Scientist: What surface of the target does this antibody Fv cover? The target is 4a-hydroxytetrahydrobiopterin dehydratase from Leptospira interrogans.

Target sequence: MSDLNNADLELFKQKGWEIKFRTEIPLLSKTFLFPTYLSGLEFVNSLAHIAERLDHHPDLFLSYRKVTVEIFTHSKNTITDLDLRFAEETETIIRQG

Starting design: VH: QVQLQESGPGLVKPSETLSLTCTVSGFSVDNYFLHWVRQAPGKGLEWLGVIFSSGRTRYNTPFTSRLTISVDTSKNQFSLKLSSVTAADTAVYYCARGAGLYFDHWGQGTLVTVSS VL: EIVLTQSPDFQSVTPKEKVTITCRASQSVKDLLHWYQQKPDQSPKLLIKHASELESGIPSRFSGSGSGTDFTLTINSLEAEDAATYYCQQDKSYPLTFGQGTKLEIK

Colleague: It covers a mostly helical surface rich in charged residues. The heavy chain lies along the target helix running from Asp81 to Gln96 and reaches a neighbouring helix near Asp8. The light chain gathers around target Arg53 and also meets Arg85. Numbering is sequential along each chain, with no antibody scheme. All structures and outcomes here are computed predictions, untested by experiment.

Scientist: With the starting design as the reference, what does heavy-chain R56W do?

Colleague: Heavy-chain Arg56 rests against target Asp8 and Leu84 and forms a salt bridge with Asp81. The candidate scores far below the reference. No reliable pose emerges, but tryptophan probably suffers from bringing bulk and no positive charge to an acidic patch.

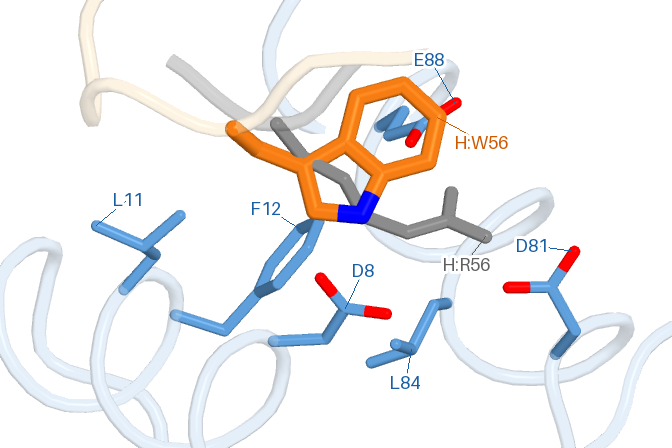
Heavy-chain R56W near target Asp8, Asp81, Leu84 and Glu88, with the old side chain gray, the new one orange and target residues blue. Throughout, dashed lines are the polar contacts of just the one model drawn; the text counts only contacts that most of the models share.

Scientist: What about heavy-chain F33L?

Colleague: The phenylalanine lies against target Glu88 and Glu89. Predicted affinity decreases sharply, and the binder's placement becomes uncertain. Leucine is also hydrophobic, so the flat shape of the ring may be what matters.

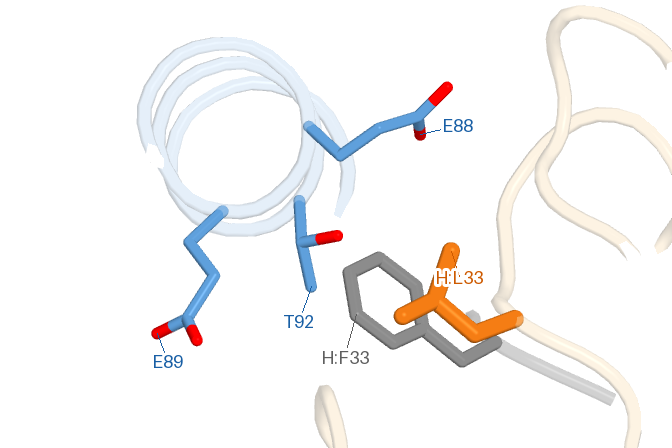
Heavy-chain F33L beside target Glu88, Glu89 and Thr92.

Scientist: And light-chain H50A?

Colleague: This histidine sits against target Arg53. The substitution is a large predicted loss, with no dependable pose. A ring can lie along arginine's flat guanidinium group, and alanine is probably too small to offer similar support.

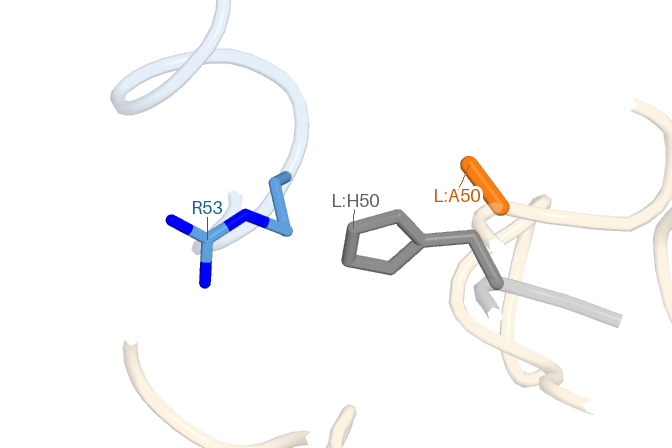
Light-chain H50A beside target Arg53.

Scientist: How does heavy-chain S53E fare?

Colleague: Heavy-chain Ser53 makes a backbone hydrogen bond to target Arg95. The candidate is a much poorer predicted binder. Its contacts are unresolved, though the added negative charge plausibly repels nearby target Glu88 and Glu91.

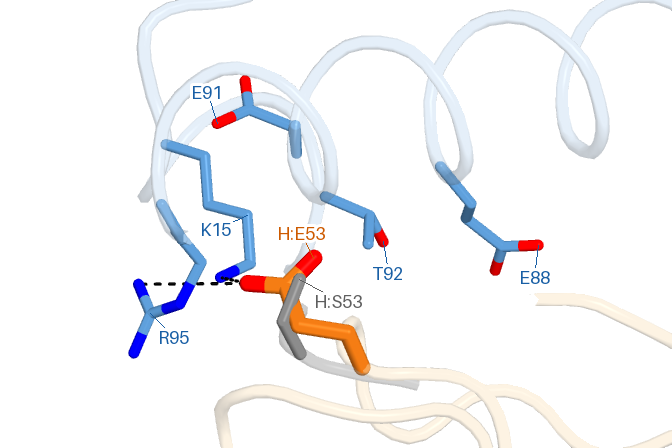
Heavy-chain S53E among target Lys15, Glu88, Glu91, Thr92 and Arg95.

Scientist: What happens next door, with heavy-chain S54A?

Colleague: That serine hydrogen-bonds to target Glu88. Predicted affinity decreases greatly, and no pose can be trusted. Alanine is serine without the hydroxyl, which suggests that this hydrogen bond is important.

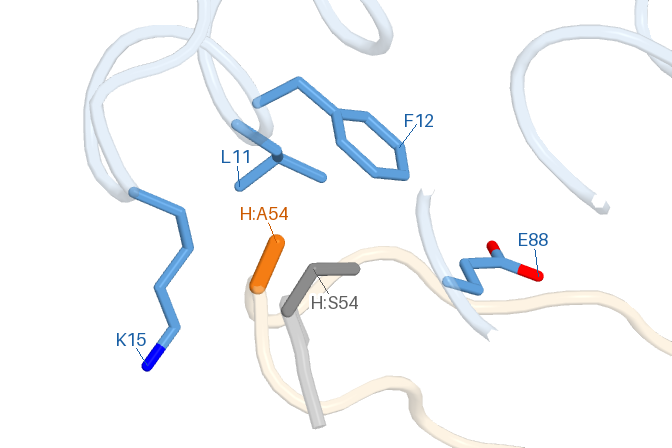
Heavy-chain S54A near target Leu11, Phe12, Lys15 and Glu88.

Scientist: What comes of heavy-chain N31F?

Colleague: The asparagine leans on target Arg95 and has a backbone hydrogen bond to Gln96. This candidate scores far below the reference and has no clear placement. A large nonpolar ring may fit badly against this polar end of the helix.

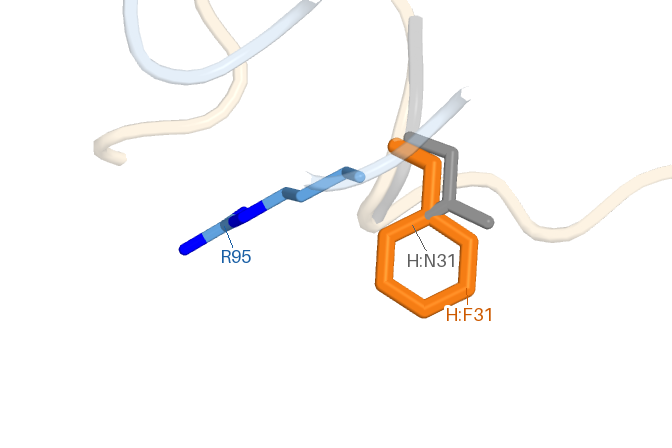
Heavy-chain N31F laid onto the earlier design's pose, beside target Arg95.

Scientist: And heavy-chain G55F?

Colleague: The glycine only grazes target Leu11. The result is a large predicted loss, without a reliable structure. There may be no room for a ring, or the loop may need a backbone shape that glycine adopts easily.

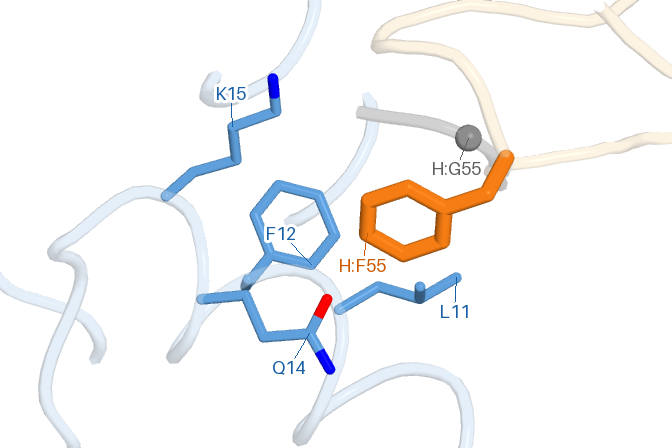
Heavy-chain G55F overlaid on the earlier pose, near target Leu11, Phe12, Gln14 and Lys15.

Scientist: What does light-chain L32D do?

Colleague: The leucine presses against target Arg53. With aspartate, the design is a far poorer predicted binder, and its pose is uncertain. An acid near arginine sounds attractive, but light-chain Asp31 and Glu53 already pair with it, so another may crowd like charges together.

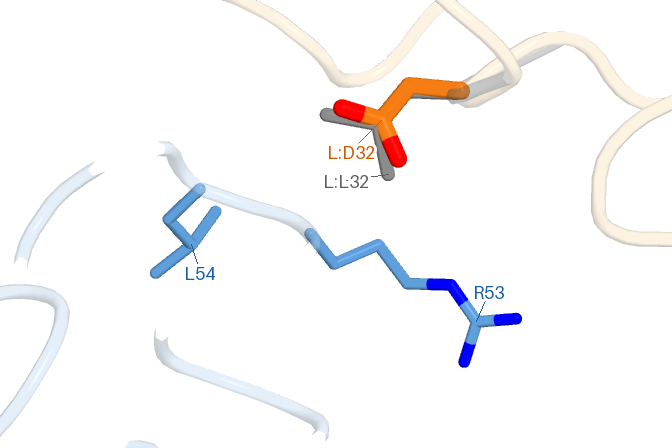
Light-chain L32D overlaid on the earlier pose, beside target Arg53 and Leu54.

Scientist: How about heavy-chain L101D?

Colleague: This leucine lies against target Arg85. Predicted affinity decreases steeply, leaving no trustworthy contacts to inspect. Aspartate gives up nonpolar surface and may also be repelled by target Glu89.

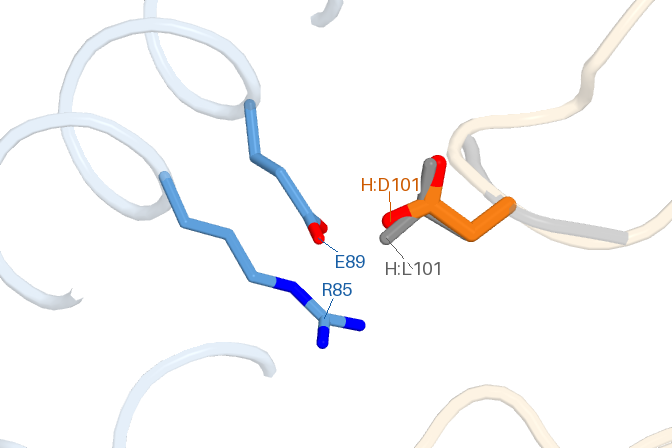
Heavy-chain L101D placed on the earlier pose, near target Arg85 and Glu89.

Scientist: What happens with heavy-chain S54T?

Colleague: The serine, again, hydrogen-bonds to target Glu88. This candidate scores above the reference and replaces it. Threonine keeps the bond and also nestles against target Phe12 and Glu88, while heavy-chain Phe33 gains contact with target Thr92. Taken with the alanine result, this suggests that the hydroxyl anchors the position and the extra methyl improves the fit.

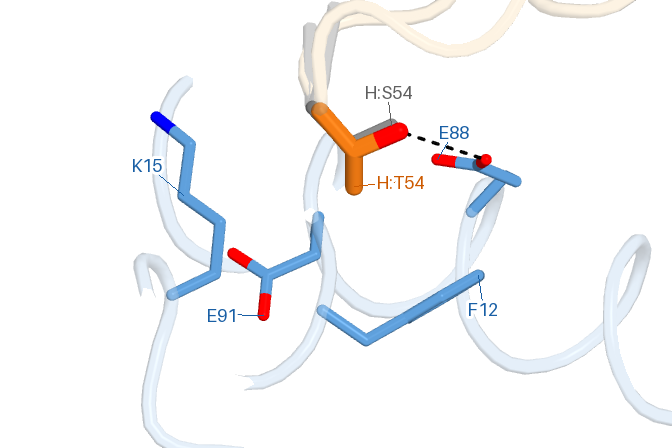
Heavy-chain S54T among target Phe12, Lys15, Glu88 and Glu91.

Scientist: On that background, what does heavy-chain S53L do?

Colleague: In this reference, the serine only brushes target Lys15, Glu88, Glu91 and Thr92. The substitution is a predicted gain and is carried forward. Leucine settles against target Glu91, Thr92 and Arg95. Long charged side chains have hydrocarbon stems, and leucine can probably use those without the repulsion that glutamate would face here.

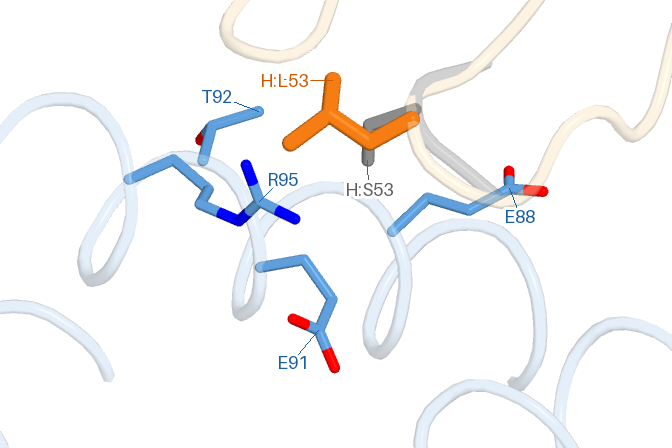
Heavy-chain S53L beside target Glu88, Glu91, Thr92 and Arg95.

Scientist: And heavy-chain L101W?

Colleague: The leucine still rests on target Arg85. The candidate is a poorer predicted binder, so leucine stays. Tryptophan touches both target Arg85 and Glu89 and hydrogen-bonds to the latter, so the contacts do not explain the loss. Its bulk may carry a cost that outweighs them.

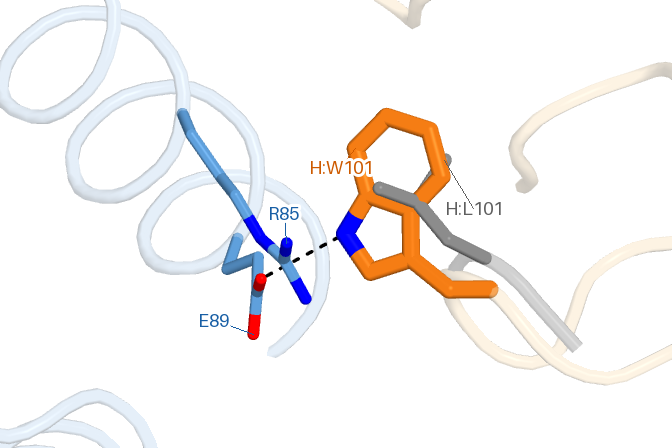
Heavy-chain L101W beside target Arg85 and Glu89.

Scientist: How does heavy-chain F52N fare?

Colleague: The phenylalanine lies against target Glu88. The candidate scores far below the reference and cannot be placed with confidence. The smaller, polar asparagine probably fails to replace the ring's broad packing surface.

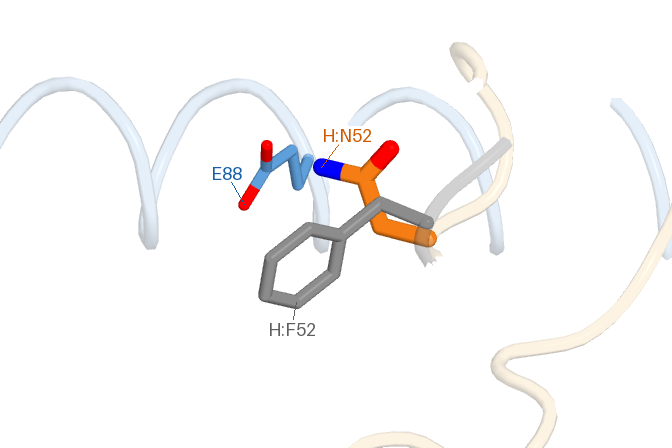
Heavy-chain F52N laid onto the earlier pose, beside target Glu88.

Scientist: What about light-chain E53D?

Colleague: Light-chain Glu53 forms a salt bridge with target Arg53. Predicted affinity is about unchanged, and the reference keeps glutamate. The shorter aspartate hardly reaches the arginine, which suggests that this particular salt bridge contributes little.

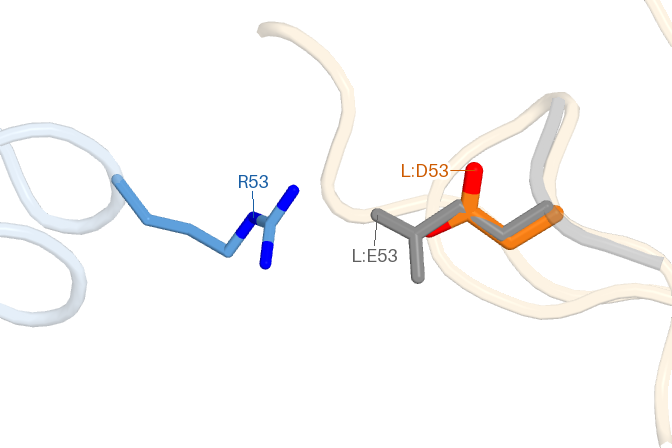
Light-chain E53D beside target Arg53.

Scientist: What comes of heavy-chain Y32N?

Colleague: The tyrosine sits against target Gln96. Predicted affinity decreases, so the substitution is dropped. Asparagine makes no lasting target contact. Heavy-chain Asn31 also loses its backbone hydrogen bond to target Gln96, and heavy-chain Leu53 and Thr54 lose their packing against target Arg95 and Lys15, respectively. The ring may therefore help position the surrounding loops.

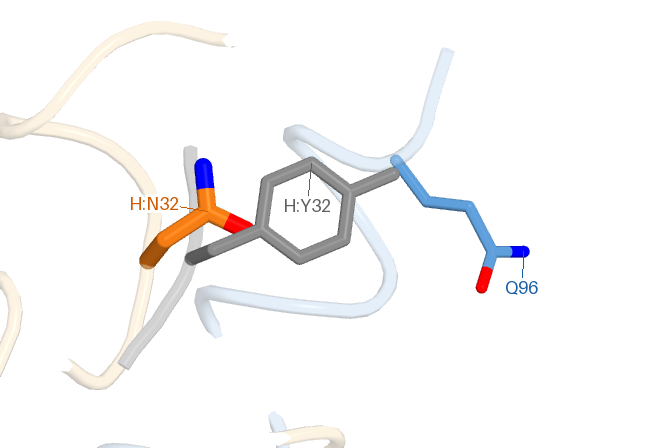
Heavy-chain Y32N beside target Gln96.

Scientist: And heavy-chain G55Y?

Colleague: The glycine has just a glancing contact with target Leu11. Tyrosine brings a large predicted loss and no dependable pose. As with phenylalanine, crowding or a strained loop is a plausible cause.

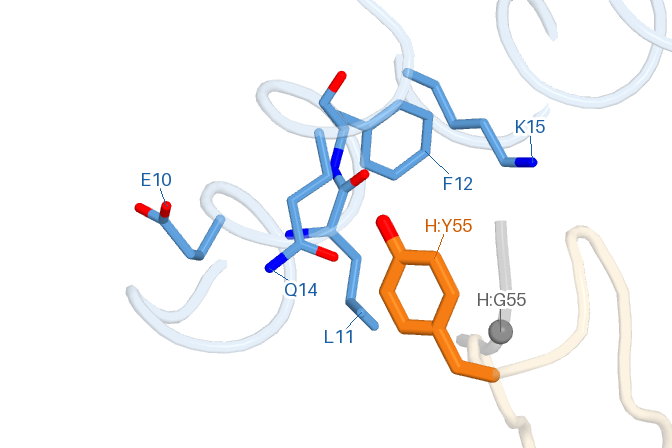
Heavy-chain G55Y overlaid on the earlier pose, near target Glu10, Leu11, Phe12, Gln14 and Lys15.

Scientist: What does light-chain L32N do?

Colleague: The leucine lies alongside target Arg53. This candidate scores about level with the reference and is not kept. Asparagine hydrogen-bonds to that arginine's backbone, while target Arg85 gains a backbone hydrogen bond from light-chain Lys92 and contact with light-chain Tyr94. Since asparagine resembles aspartate in size, the earlier loss here probably comes from charge.

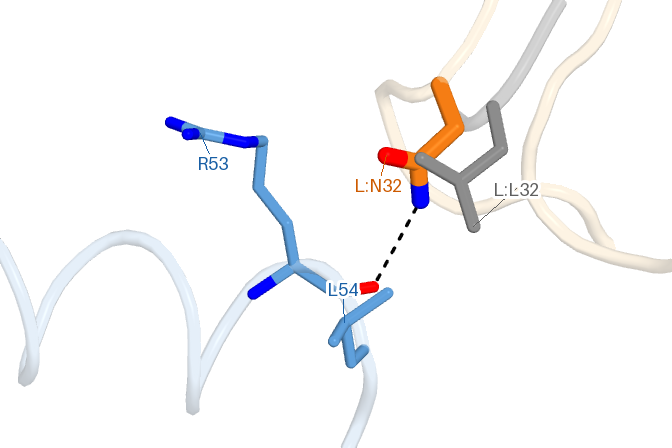
Light-chain L32N beside target Arg53 and Leu54.

Scientist: How about heavy-chain F33H?

Colleague: The phenylalanine now touches target Glu88, Glu89 and Thr92. The candidate is a better predicted binder and becomes the reference. Histidine stays against Glu88 and Thr92 and hydrogen-bonds to Glu89, although heavy-chain Thr54 loses its packing against target Lys15. The likely advantage is a flat ring, which leucine lacks, combined with a hydrogen-bond donor for the acid.

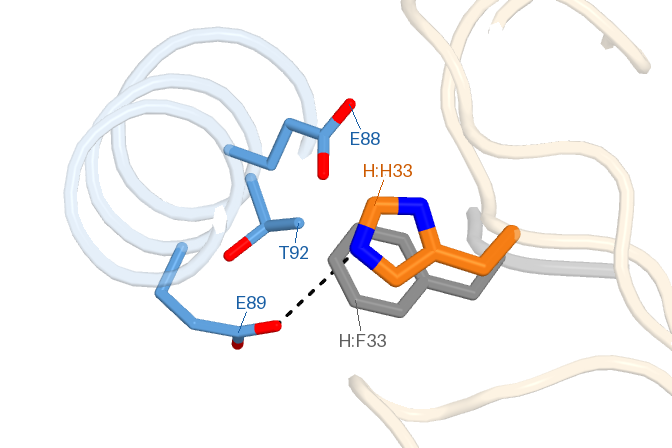
Heavy-chain F33H beside target Glu88, Glu89 and Thr92.

Scientist: Which design ranks highest overall?

Colleague: The one carrying heavy-chain S54T, S53L and F33H, with the light chain unchanged. It scores far above the starting design, and its interface is predicted with confidence.

Its sequence is: VH: QVQLQESGPGLVKPSETLSLTCTVSGFSVDNYHLHWVRQAPGKGLEWLGVIFLTGRTRYNTPFTSRLTISVDTSKNQFSLKLSSVTAADTAVYYCARGAGLYFDHWGQGTLVTVSS VL: EIVLTQSPDFQSVTPKEKVTITCRASQSVKDLLHWYQQKPDQSPKLLIKHASELESGIPSRFSGSGSGTDFTLTINSLEAEDAATYYCQQDKSYPLTFGQGTKLEIK

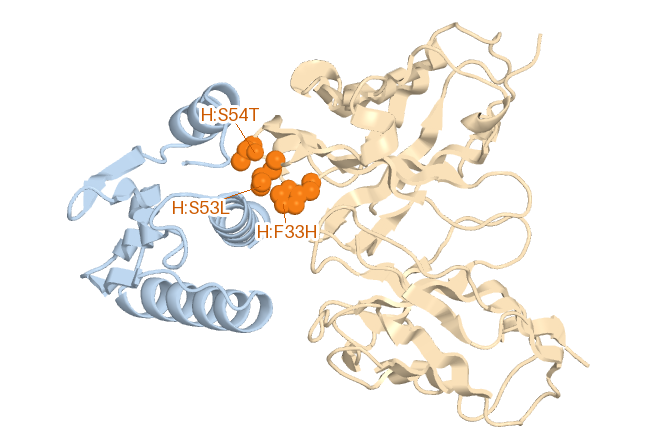
The whole final complex, with the target pale blue, the binder pale orange and the side chains of heavy-chain F33H, S53L and S54T as orange spheres.

Scientist: So what does this target want from a binder?

Colleague: The predictions favor close packing along the target helix from Asp81 to Gln96, with hydrogen-bond donors facing its acids. That means a polar ring at heavy-chain position 33, an uncharged, nonpolar side chain such as leucine at 53, and a small hydroxyl-bearing one at 54, where threonine does best of those tried. They also favor keeping heavy-chain Arg56 against target Asp81 and Glu88, the rings of heavy-chain Phe52 and Tyr32, and heavy-chain Asn31, Gly55 and Leu101.

Around target Arg53, they favor light-chain His50 and a neutral residue at light-chain position 32, either leucine or asparagine. Light-chain position 53 accepts either acid. The modelled salt bridges from heavy-chain Arg58 to target Asp81, light-chain Asp31 to target Arg53 and light-chain Asp91 to target Arg85 are present in both the starting and final designs, though no candidate tests their worth.

The predictions disfavor acids at heavy-chain positions 53 and 101 and light-chain position 32, even though each lies near a target arginine. They also disfavor bulky aromatics at heavy-chain positions 31, 55, 56 and 101, and the loss of the ring at heavy-chain positions 32, 33 and 52 or light-chain position 50.